# Tuning a minibinder against DNA phosphorothioation-associated protein 4

The target is DNA phosphorothioation-associated protein 4 from Cyanophyceae.

Target sequence: MADIRVKVAKDKADLVKALKAGEGSTGPFNTYAEIVTFGAAFGFSKGKRVPFDQASRRDPDPIPGDQFKNRGLMDLIAVVATKDPKVLQNSEEAIQAKAKIFEEYANGGFEILEKQLVGVTDTSQQILLLVKSSTISFDSEDLDILDFL

Starting binder: DEILEELLEMIKEMEEEAGGDEEMKEILEEMKELAEYMIETGSFDEKIAKKIASKFVNVIFKKFEKRIKKKIIKKLKK

Predicted structure:
């Protein structure tokens, strides 16, 4: 089994560090894995996927896949992005594709979040507001929505 | 078909992690019903997959909302 690692874009390293709890207890997230998970979910919810060439090498280091509690999000995003459930196979190509898709959606989410946090002194409160306003309104009846369009 | 079953197993694992949050459990149950539909029809449907992913994003957001509220309340209750 290939060891999956999820990278953070170099130009987002400072944002990601600011979101982590423990330095002055200001950040709302406990781990870098949680921050990347949030970023990927946020970017996916906004349809924003942004490739990057340079990854953070220290603080944060590339994050081992076993630190992600919600591995299902990575799988689901990959299936949607590729339109192919075969991305869930254990091949090296599939595992690398999942990681790449996830980190690029996280980068997209961080790009939006970075702008939303300009001038904000209470990041936890702002993240809470963004989470509440970003909930996707899809429901079990989405198949019927196409009939209204 | 094995790939669709893996999707269903993933959703079941998330249900075990949900704890006692009834709103989260409702979303996960809807996700499970959609996954079971694809298994019964024997075909992948990208619209259904997108809906499952969007519902999972909502689960993630609700988890973080709950934790962040707790942290904010703790800071105010010095």
């Amino acid at each position: 089994m290939a060891d999956i690692r999820v990278k953070v874009a170099k130009d987002k390293a400072d944002l990601v560090k600011a979101l982590k709890a423990g330095e002055g207890s200001t950040g709302p997230f406990n781990t870098y894995a949680e921050i990347v998970t949030f970023g990927a979910a946020f970017g996916f919810s906004k349809g924003k996927r942004v490739p990057f060439d340079q990854a953070s090498r220290r603080d944060p280091d590339p994050i081992p896949g076993d630190q992600f509690k919600n591995r299902g999000l990575m799988d689901l995003i990959a299936v949607v992005a590729t339109k192919d459930p075969k991305v869930l196979q254990n091949s090296e190509e599939a595992i690398q594709a999942k990681a790449k898709i996830f980190e690029e959606y996280a980068n997209g989410g961080f790009e939006i979040l970075e702008k939303q946090l300009v001038g904000v002194t209470d990041t936890s409160q702002q993240i809470l507001l963004l989470v509440k306003s970003s909930t996707i309104s899809f429901d079990s009846e989405d198949l019927d929505i196409l009939d209204f369009l | 078909d094995e790939i669709l079953e893996e999707l269903l197993e993933m959703i079941k694992e998330m249900e075990e992690e949900a704890g006692g949050d009834e709103e989260m459990k409702e979303i996960l149950e809807e996700m499970k019903e959609l996954a079971e539909y694809m298994i019964e029809t024997g075909s992948f449907d990208e619209k259904i997959a997108k809906k499952i992913a969007s519902k999972f994003v909502n689960v993630i957001f609700k988890k973080f909302e709950k934790r962040i509220k707790k942290k904010i309340i703790k800071k105010l209750k010095k």

Every structure and binding verdict here comes from computation, with nothing measured.

## Round 1: valine 57 to tyrosine

Problem: Binder Val57, in helix 3, rests against target Ala41 and Phe44. Is tyrosine predicted to outperform the reference, our starting design?

Solution: No; it underperforms in the model, and the reference stands. No reliable bound arrangement emerges, perhaps because the ring crowds a spot suited to compact valine.

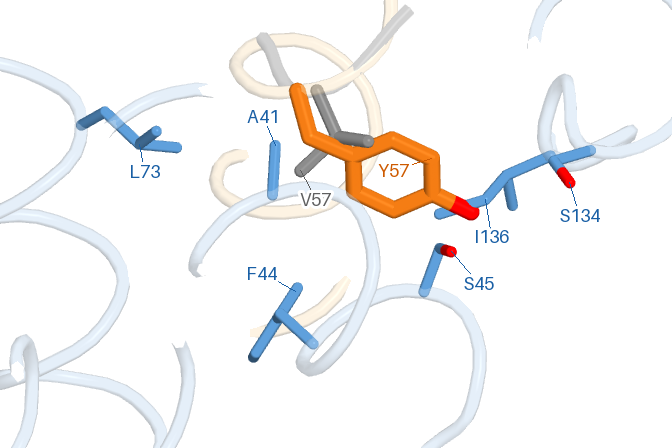
Valine 57 to tyrosine, overlaid on the reference pose near target Ala41 and Phe44, with the old side chain gray, the new orange and target residues blue. Here and below, any dashes link polar atoms that lie close in one sampled model; a bond that most other predictions lack is treated as absent in the text.

## Round 2: valine 57 to tryptophan

Problem: Tryptophan takes the same spot against target Ala41 and Phe44. Better binder, worse or equivalent?

Solution: A far worse predicted binder. Its placement is again uncertain, and bulk is the likely culprit.

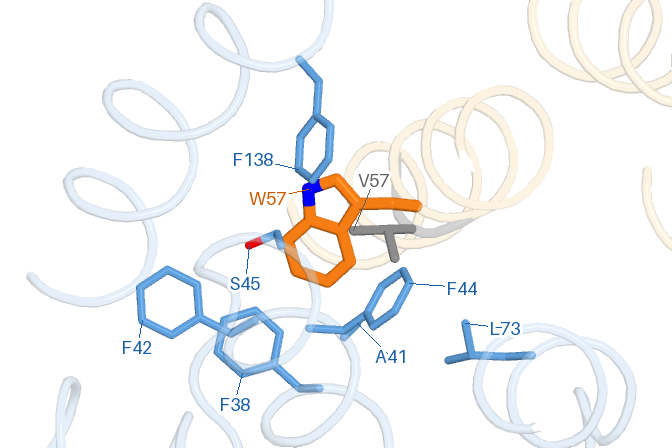
Valine 57 to tryptophan, with target Ala41, Phe44 and Leu73.

## Round 3: glutamate 46 to arginine, alanine 53 to histidine, arginine 67 to alanine

Problem: These helix 3 residues respectively touch target Lys83, touch target Phe44 and form a salt bridge with target Glu34. Which way do the mutations push binding?

Solution: Downward, by prediction, with no dependable pose. Charge repulsion, crowding or the missing salt bridge could each contribute.

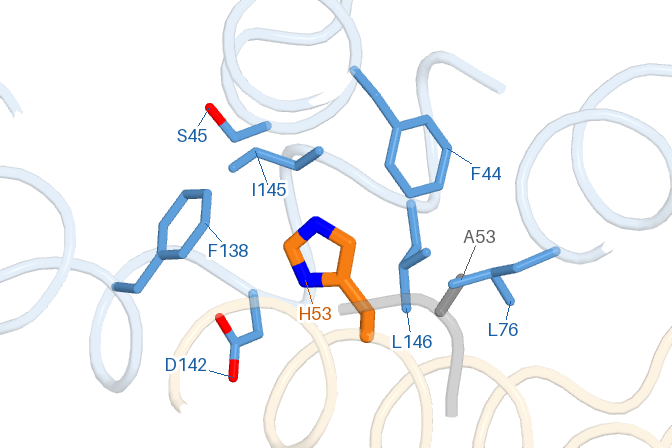
Alanine 53 to histidine, with target Phe44 and Leu76.

## Round 4: phenylalanine 61 to tyrosine

Problem: Binder Phe61 nestles among target Phe38, Ala41, Phe42, Ser45, Val131 and Ser134. Does tyrosine gain or lose affinity?

Solution: Neither; predicted affinity is conserved, so phenylalanine stays. Tyrosine hydrogen-bonds to target Ser45 and reaches Thr135 but leaves Ala41 and Phe42, plausibly an even trade.

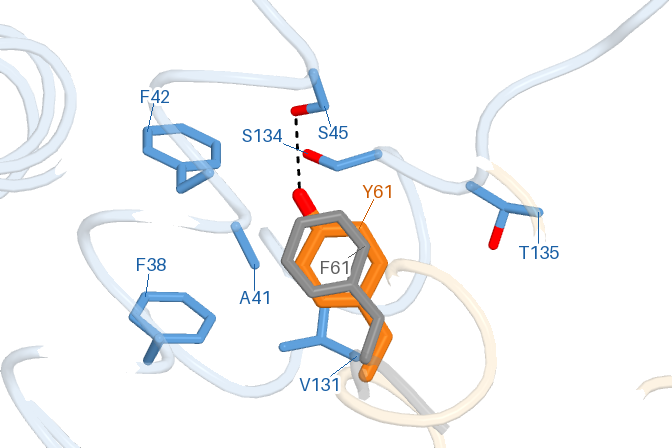
Phenylalanine 61 to tyrosine, with target Phe38, Ser45 and Val131.

## Round 5: glutamate 46 to valine

Problem: Binder Glu46 lies against target Lys83. Should valine go into affinity maturation?

Solution: Optional; predicted binding seems unaffected, and the reference stays. Valine still touches that lysine, suggesting the negative charge is dispensable.

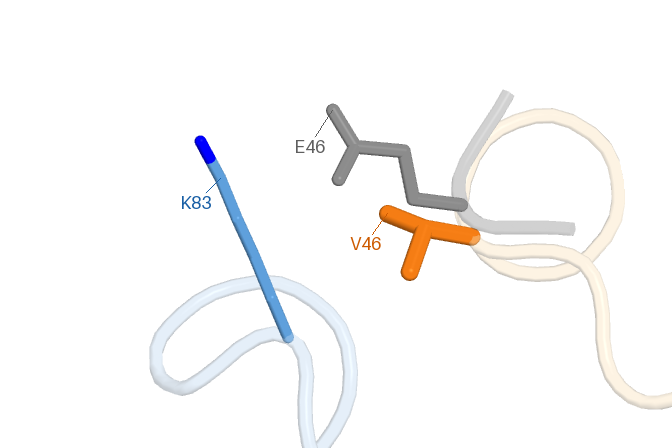
Glutamate 46 to valine, with target Lys83.

## Round 6: isoleucine 3 to phenylalanine, lysine 55 to arginine, valine 57 to tryptophan

Problem: Binder Ile3, in helix 1, touches target Pro85 and Leu88. Binder Lys55 grazes target Phe138, and Val57 meets target Ala41 and Phe44. Does this variant beat the reference?

Solution: No; it is predicted to underperform. Phe3 moves toward target Leu76 and Val79, and Arg55 leans on target Phe138. Trp57 finds a place this time, adding target Ser45 and Leu73, but binder Phe61 loses target Ala41. Crowding is plausible, though blame cannot be assigned.

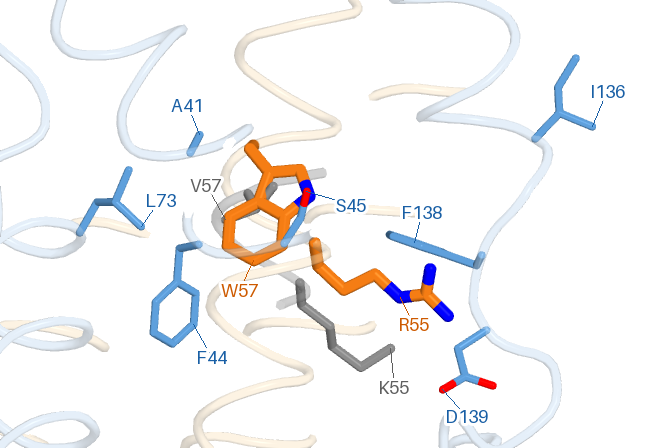
Valine 57 to tryptophan and lysine 55 to arginine, with target Ala41, Phe44 and Phe138.

## Round 7: isoleucine 48 to alanine, lysine 51 to leucine, lysine 62 to leucine

Problem: In helix 3, Ile48 and Lys62 make no lasting target contact, while Lys51 brushes target Asp139, Glu141 and Asp142. Better, worse or equivalent?

Solution: Equivalent in the model, so none is kept. Leu51 meets target Phe138, Asp142 and Ile145 to no apparent benefit, and the other two remain unengaged.

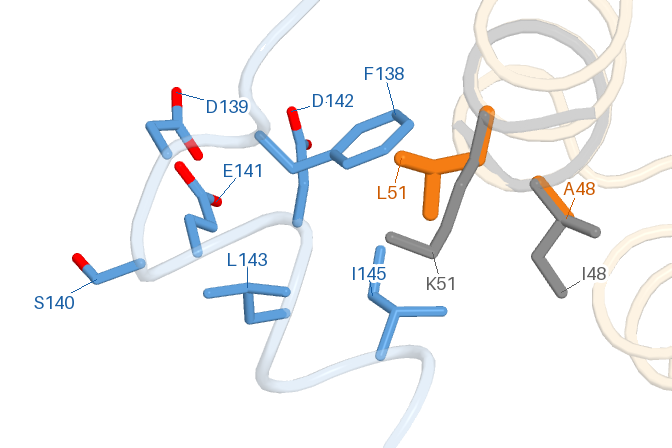
Lysine 51 to leucine and isoleucine 48 to alanine, with target Phe138, Asp142 and Ile145.

## Round 8: lysine 50 to tryptophan, lysine 55 to histidine, lysine 71 to tyrosine

Problem: Binder Lys50 touches target Val80, Lys55 skims target Phe138, and Lys71 hydrogen-bonds to target Asn30 and the Pro28 backbone. Where does binding move?

Solution: Nowhere; the prediction stays put, as does the reference. Trp50 and His55 contact target Phe138, while Tyr71 bonds to the target's Thr26 backbone instead. New contacts may simply replace old ones.

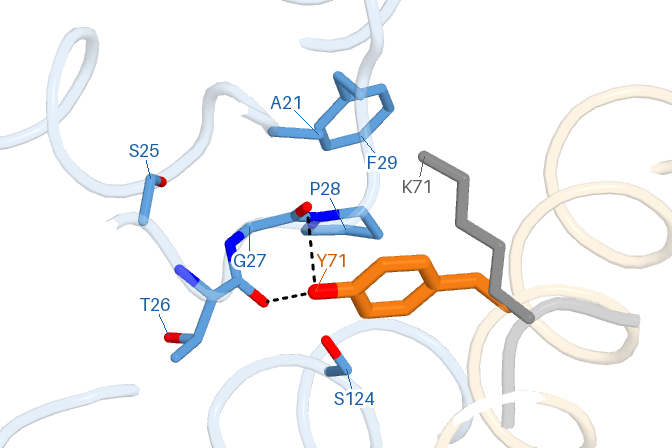
Lysine 71 to tyrosine, with target Thr26, Gly27 and Pro28.

## Round 9: valine 57 to tryptophan, lysine 71 to serine, isoleucine 72 to threonine

Problem: Binder Val57 meets target Ala41 and Phe44, Lys71 bonds to target Pro28 and Asn30, and Ile72 touches target Ser124 and Gln125. Is affinity gained or lost?

Solution: It loses predicted affinity, and its pose is unresolved. Tryptophan already hurts alone, so it is the leading suspect.

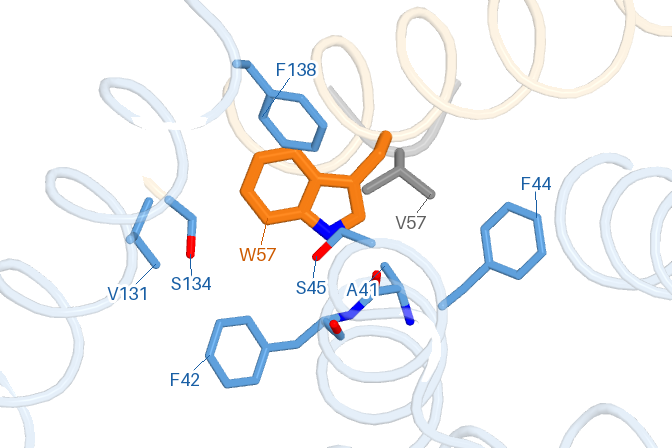
Valine 57 to tryptophan, with target Ala41, Phe44 and Phe138.

## Round 10: glutamate 6 to aspartate, methionine 10 to histidine, lysine 51 to tyrosine

Problem: In helix 1, Glu6 grazes target Leu88 and Met10 touches target Gly72 and Leu76. Binder Lys51 skirts target Asp139, Glu141 and Asp142. Should these mutations advance?

Solution: Optional; modelled binding seems unchanged, and they are left behind. Asp6 makes no lasting contact, His10 trades target Leu76 for a hydrogen bond to Asp75, and Tyr51 meets target Phe138, Asp142 and Ile145. Gains and losses may cancel.

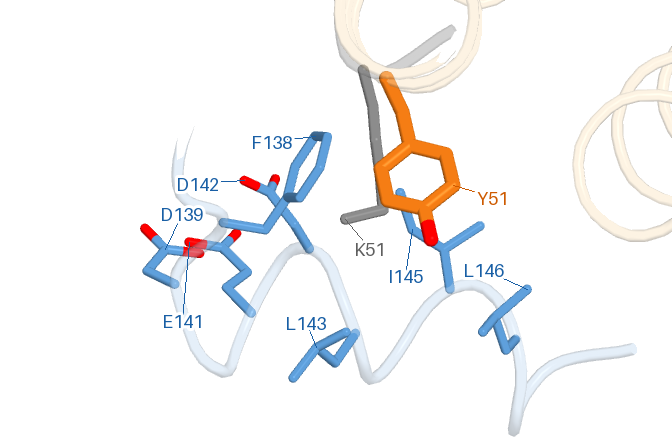
Lysine 51 to tyrosine, with target Phe138, Asp142 and Ile145.

## Round 11: asparagine 58 to isoleucine

Problem: Binder Asn58, in helix 3, only just reaches target Thr135. Does isoleucine outperform it?

Solution: No; predicted performance is on par, so asparagine stays. Isoleucine contacts target Phe138 and Asp139, but this patch seems to offer little reward.

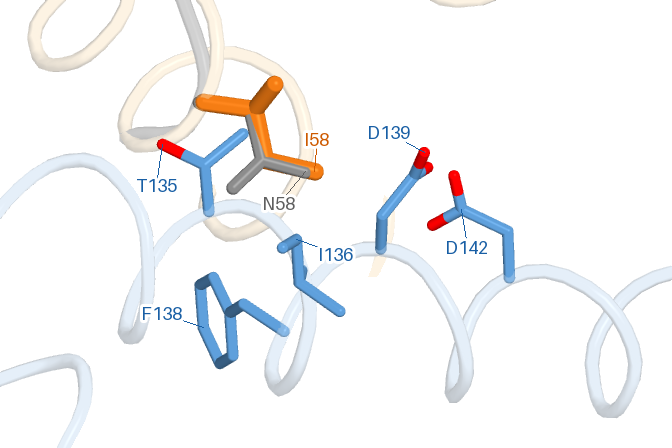
Asparagine 58 to isoleucine, with target Thr135, Phe138 and Asp139.

## Round 12: arginine 67 to glutamine

Problem: Binder Arg67 forms a salt bridge with target Glu34. Is glutamine better, worse or equivalent?

Solution: A better predicted binder, and the new reference. Gln67 hydrogen-bonds to the same glutamate, and a shorter side chain may cost less to hold still. Distant contacts shift too, with binder Met10 gaining target Leu88 and Leu7 losing target Leu76, so the cause is uncertain.

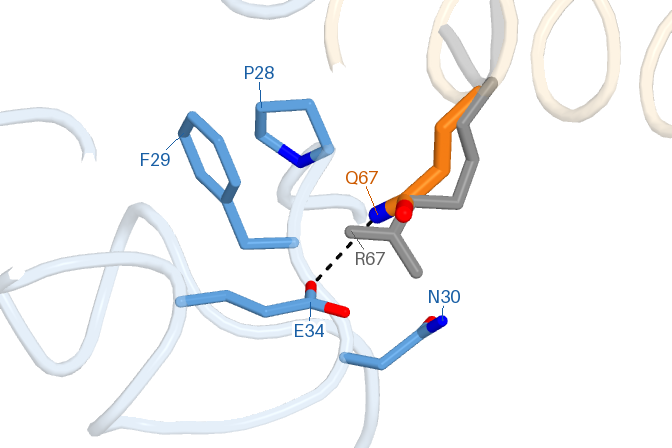
Arginine 67 to glutamine, with target Asn30 and Glu34.

## Round 13: lysine 50 to tyrosine

Problem: Binder Lys50 now touches target Val80 and Leu146. In which direction does tyrosine push binding?

Solution: Neither way in the model, so lysine remains. The ring switches to target Phe44, while binder Glu46 loses a salt bridge to target Lys83, possibly offsetting any gain.

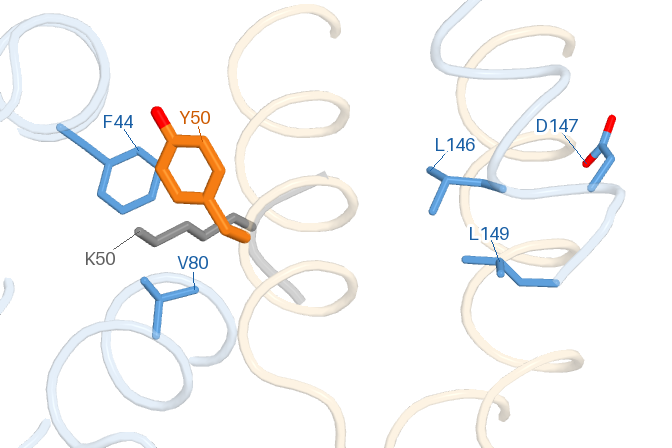
Lysine 50 to tyrosine, with target Phe44, Val80 and Leu146.

## Round 14: lysine 51 to leucine

Problem: Binder Lys51 now lies against target Phe138 and Leu146. Does leucine alone gain or lose affinity?

Solution: Neither; computed affinity holds, and the reference is unchanged. Leucine meets target Phe138, Asp142 and Ile145, as in round 7, suggesting a permissive position.

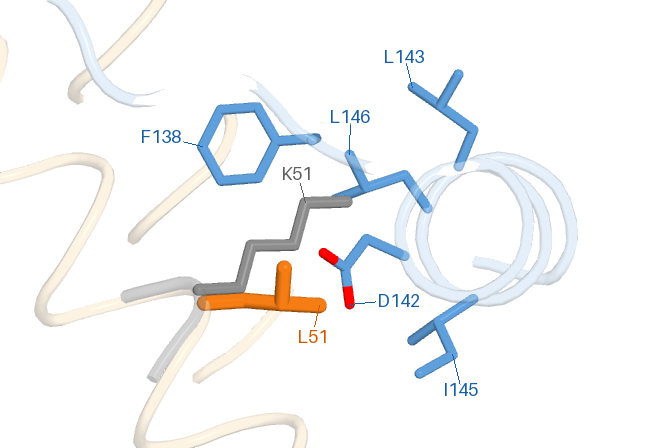
Lysine 51 to leucine, with target Phe138, Asp142 and Ile145.

## Round 15: isoleucine 3 to aspartate

Problem: Binder Ile3 now touches target Pro85 and Lys86. Should aspartate go forward?

Solution: Yes; it seems to boost predicted binding and joins Gln67 in the reference. Asp3 keeps target Pro85 and forms a salt bridge with Lys86, which probably outweighs repulsion from nearby target Asp84. Aspartate also suits the start of a helix.

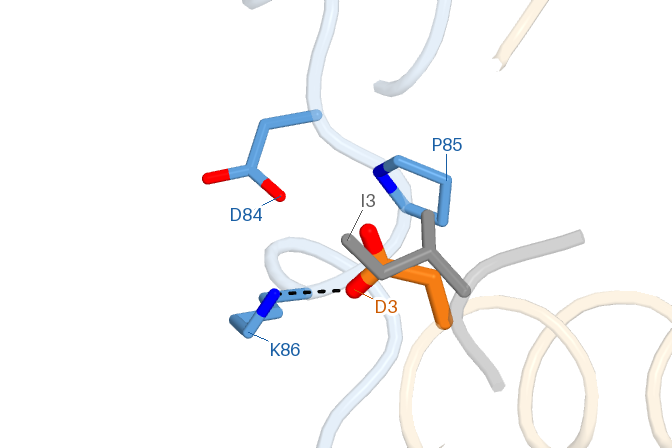
Isoleucine 3 to aspartate, with target Asp84, Pro85 and Lys86.

## Round 16: phenylalanine 44 to tryptophan

Problem: The binder's own Phe44, in a loop, sits against target Val79, Lys83 and Pro85. Does tryptophan outperform the reference?

Solution: No; it is predicted to underperform and is dropped. It loses target Lys83, and binder Asp3 loses its salt bridge to target Lys86. The larger ring may nudge helix 1 out of place.

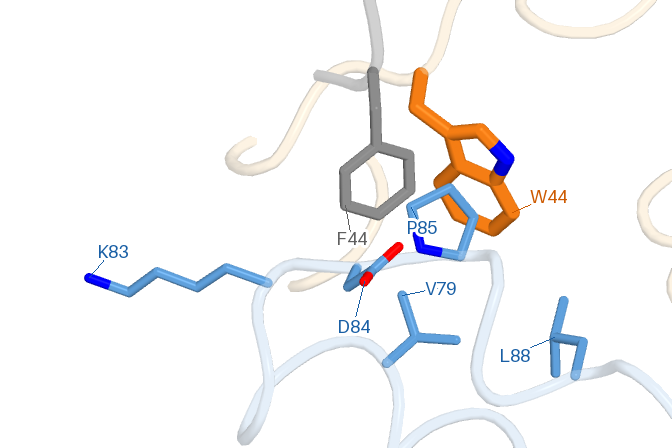
Binder phenylalanine 44 to tryptophan, with target Val79, Lys83 and Pro85.

## Round 17: serine 54 to aspartate, phenylalanine 56 to tyrosine, asparagine 58 to leucine

Problem: Binder Ser54 touches target Phe138, and Phe56 meets target Asn70, Gly72, Leu73 and Leu76. Binder Asn58 now contacts target Thr135 and hydrogen-bonds to the Ile136 backbone. Better, worse or equivalent?

Solution: Better, by prediction, and all three are kept. Asp54 retains target Phe138, Tyr56 retains its partners except Asn70, and Leu58 keeps only target Thr135. These contacts do not explain the gain. Leucine's preference for helices may help, but no mutation can be credited alone.

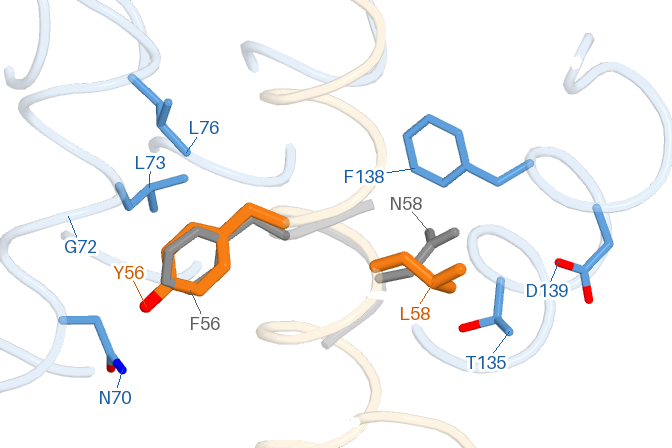
Phenylalanine 56 to tyrosine and asparagine 58 to leucine, with target Leu73, Leu76 and Thr135.

## What this target wants

The best design carries Asp3, Asp54, Tyr56, Leu58 and Gln67. It is predicted to bind far better than the start, with a confidently modelled interface.

Final binder: DEDLEELLEMIKEMEEEAGGDEEMKEILEEMKELAEYMIETGSFDEKIAKKIADKYVLVIFKKFEKQIKKKIIKKLKK

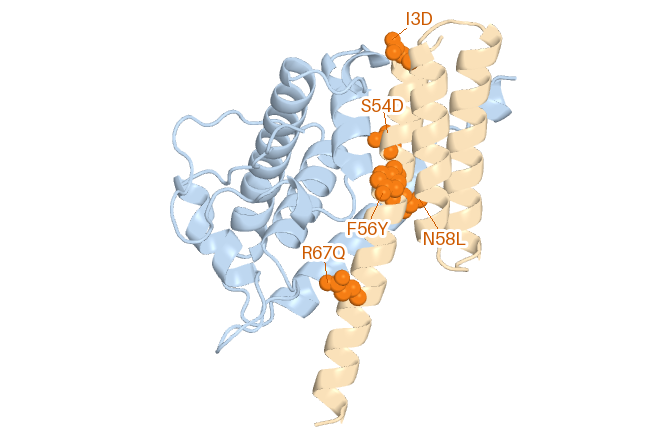
The final complex, with the target pale blue, the binder pale orange and side chains that differ from the start as orange spheres.

The predictions favor a hydrophobic core along binder helix 3. Compact Val57 faces target Ala41 and Phe44, flanked by aromatics: position 56 against target Leu73 and Leu76, and position 61 against target Phe38. Phenylalanine or tyrosine serves at either. Binder Phe64 and Ala53 extend this surface, though neither is tested alone.

Toward the ends, the predictions favor modest polar side chains: glutamine at binder position 67 for target Glu34, and aspartate at position 3 near target Lys86. In the final model, Asp3 hydrogen-bonds to target Gln89 in place of its salt bridge.

They argue against large rings at binder position 57 and tryptophan in place of the binder's Phe44. Extra hydrophobic contact from binder positions 50 and 51 brings no predicted gain, so a new contact does not by itself make a better design.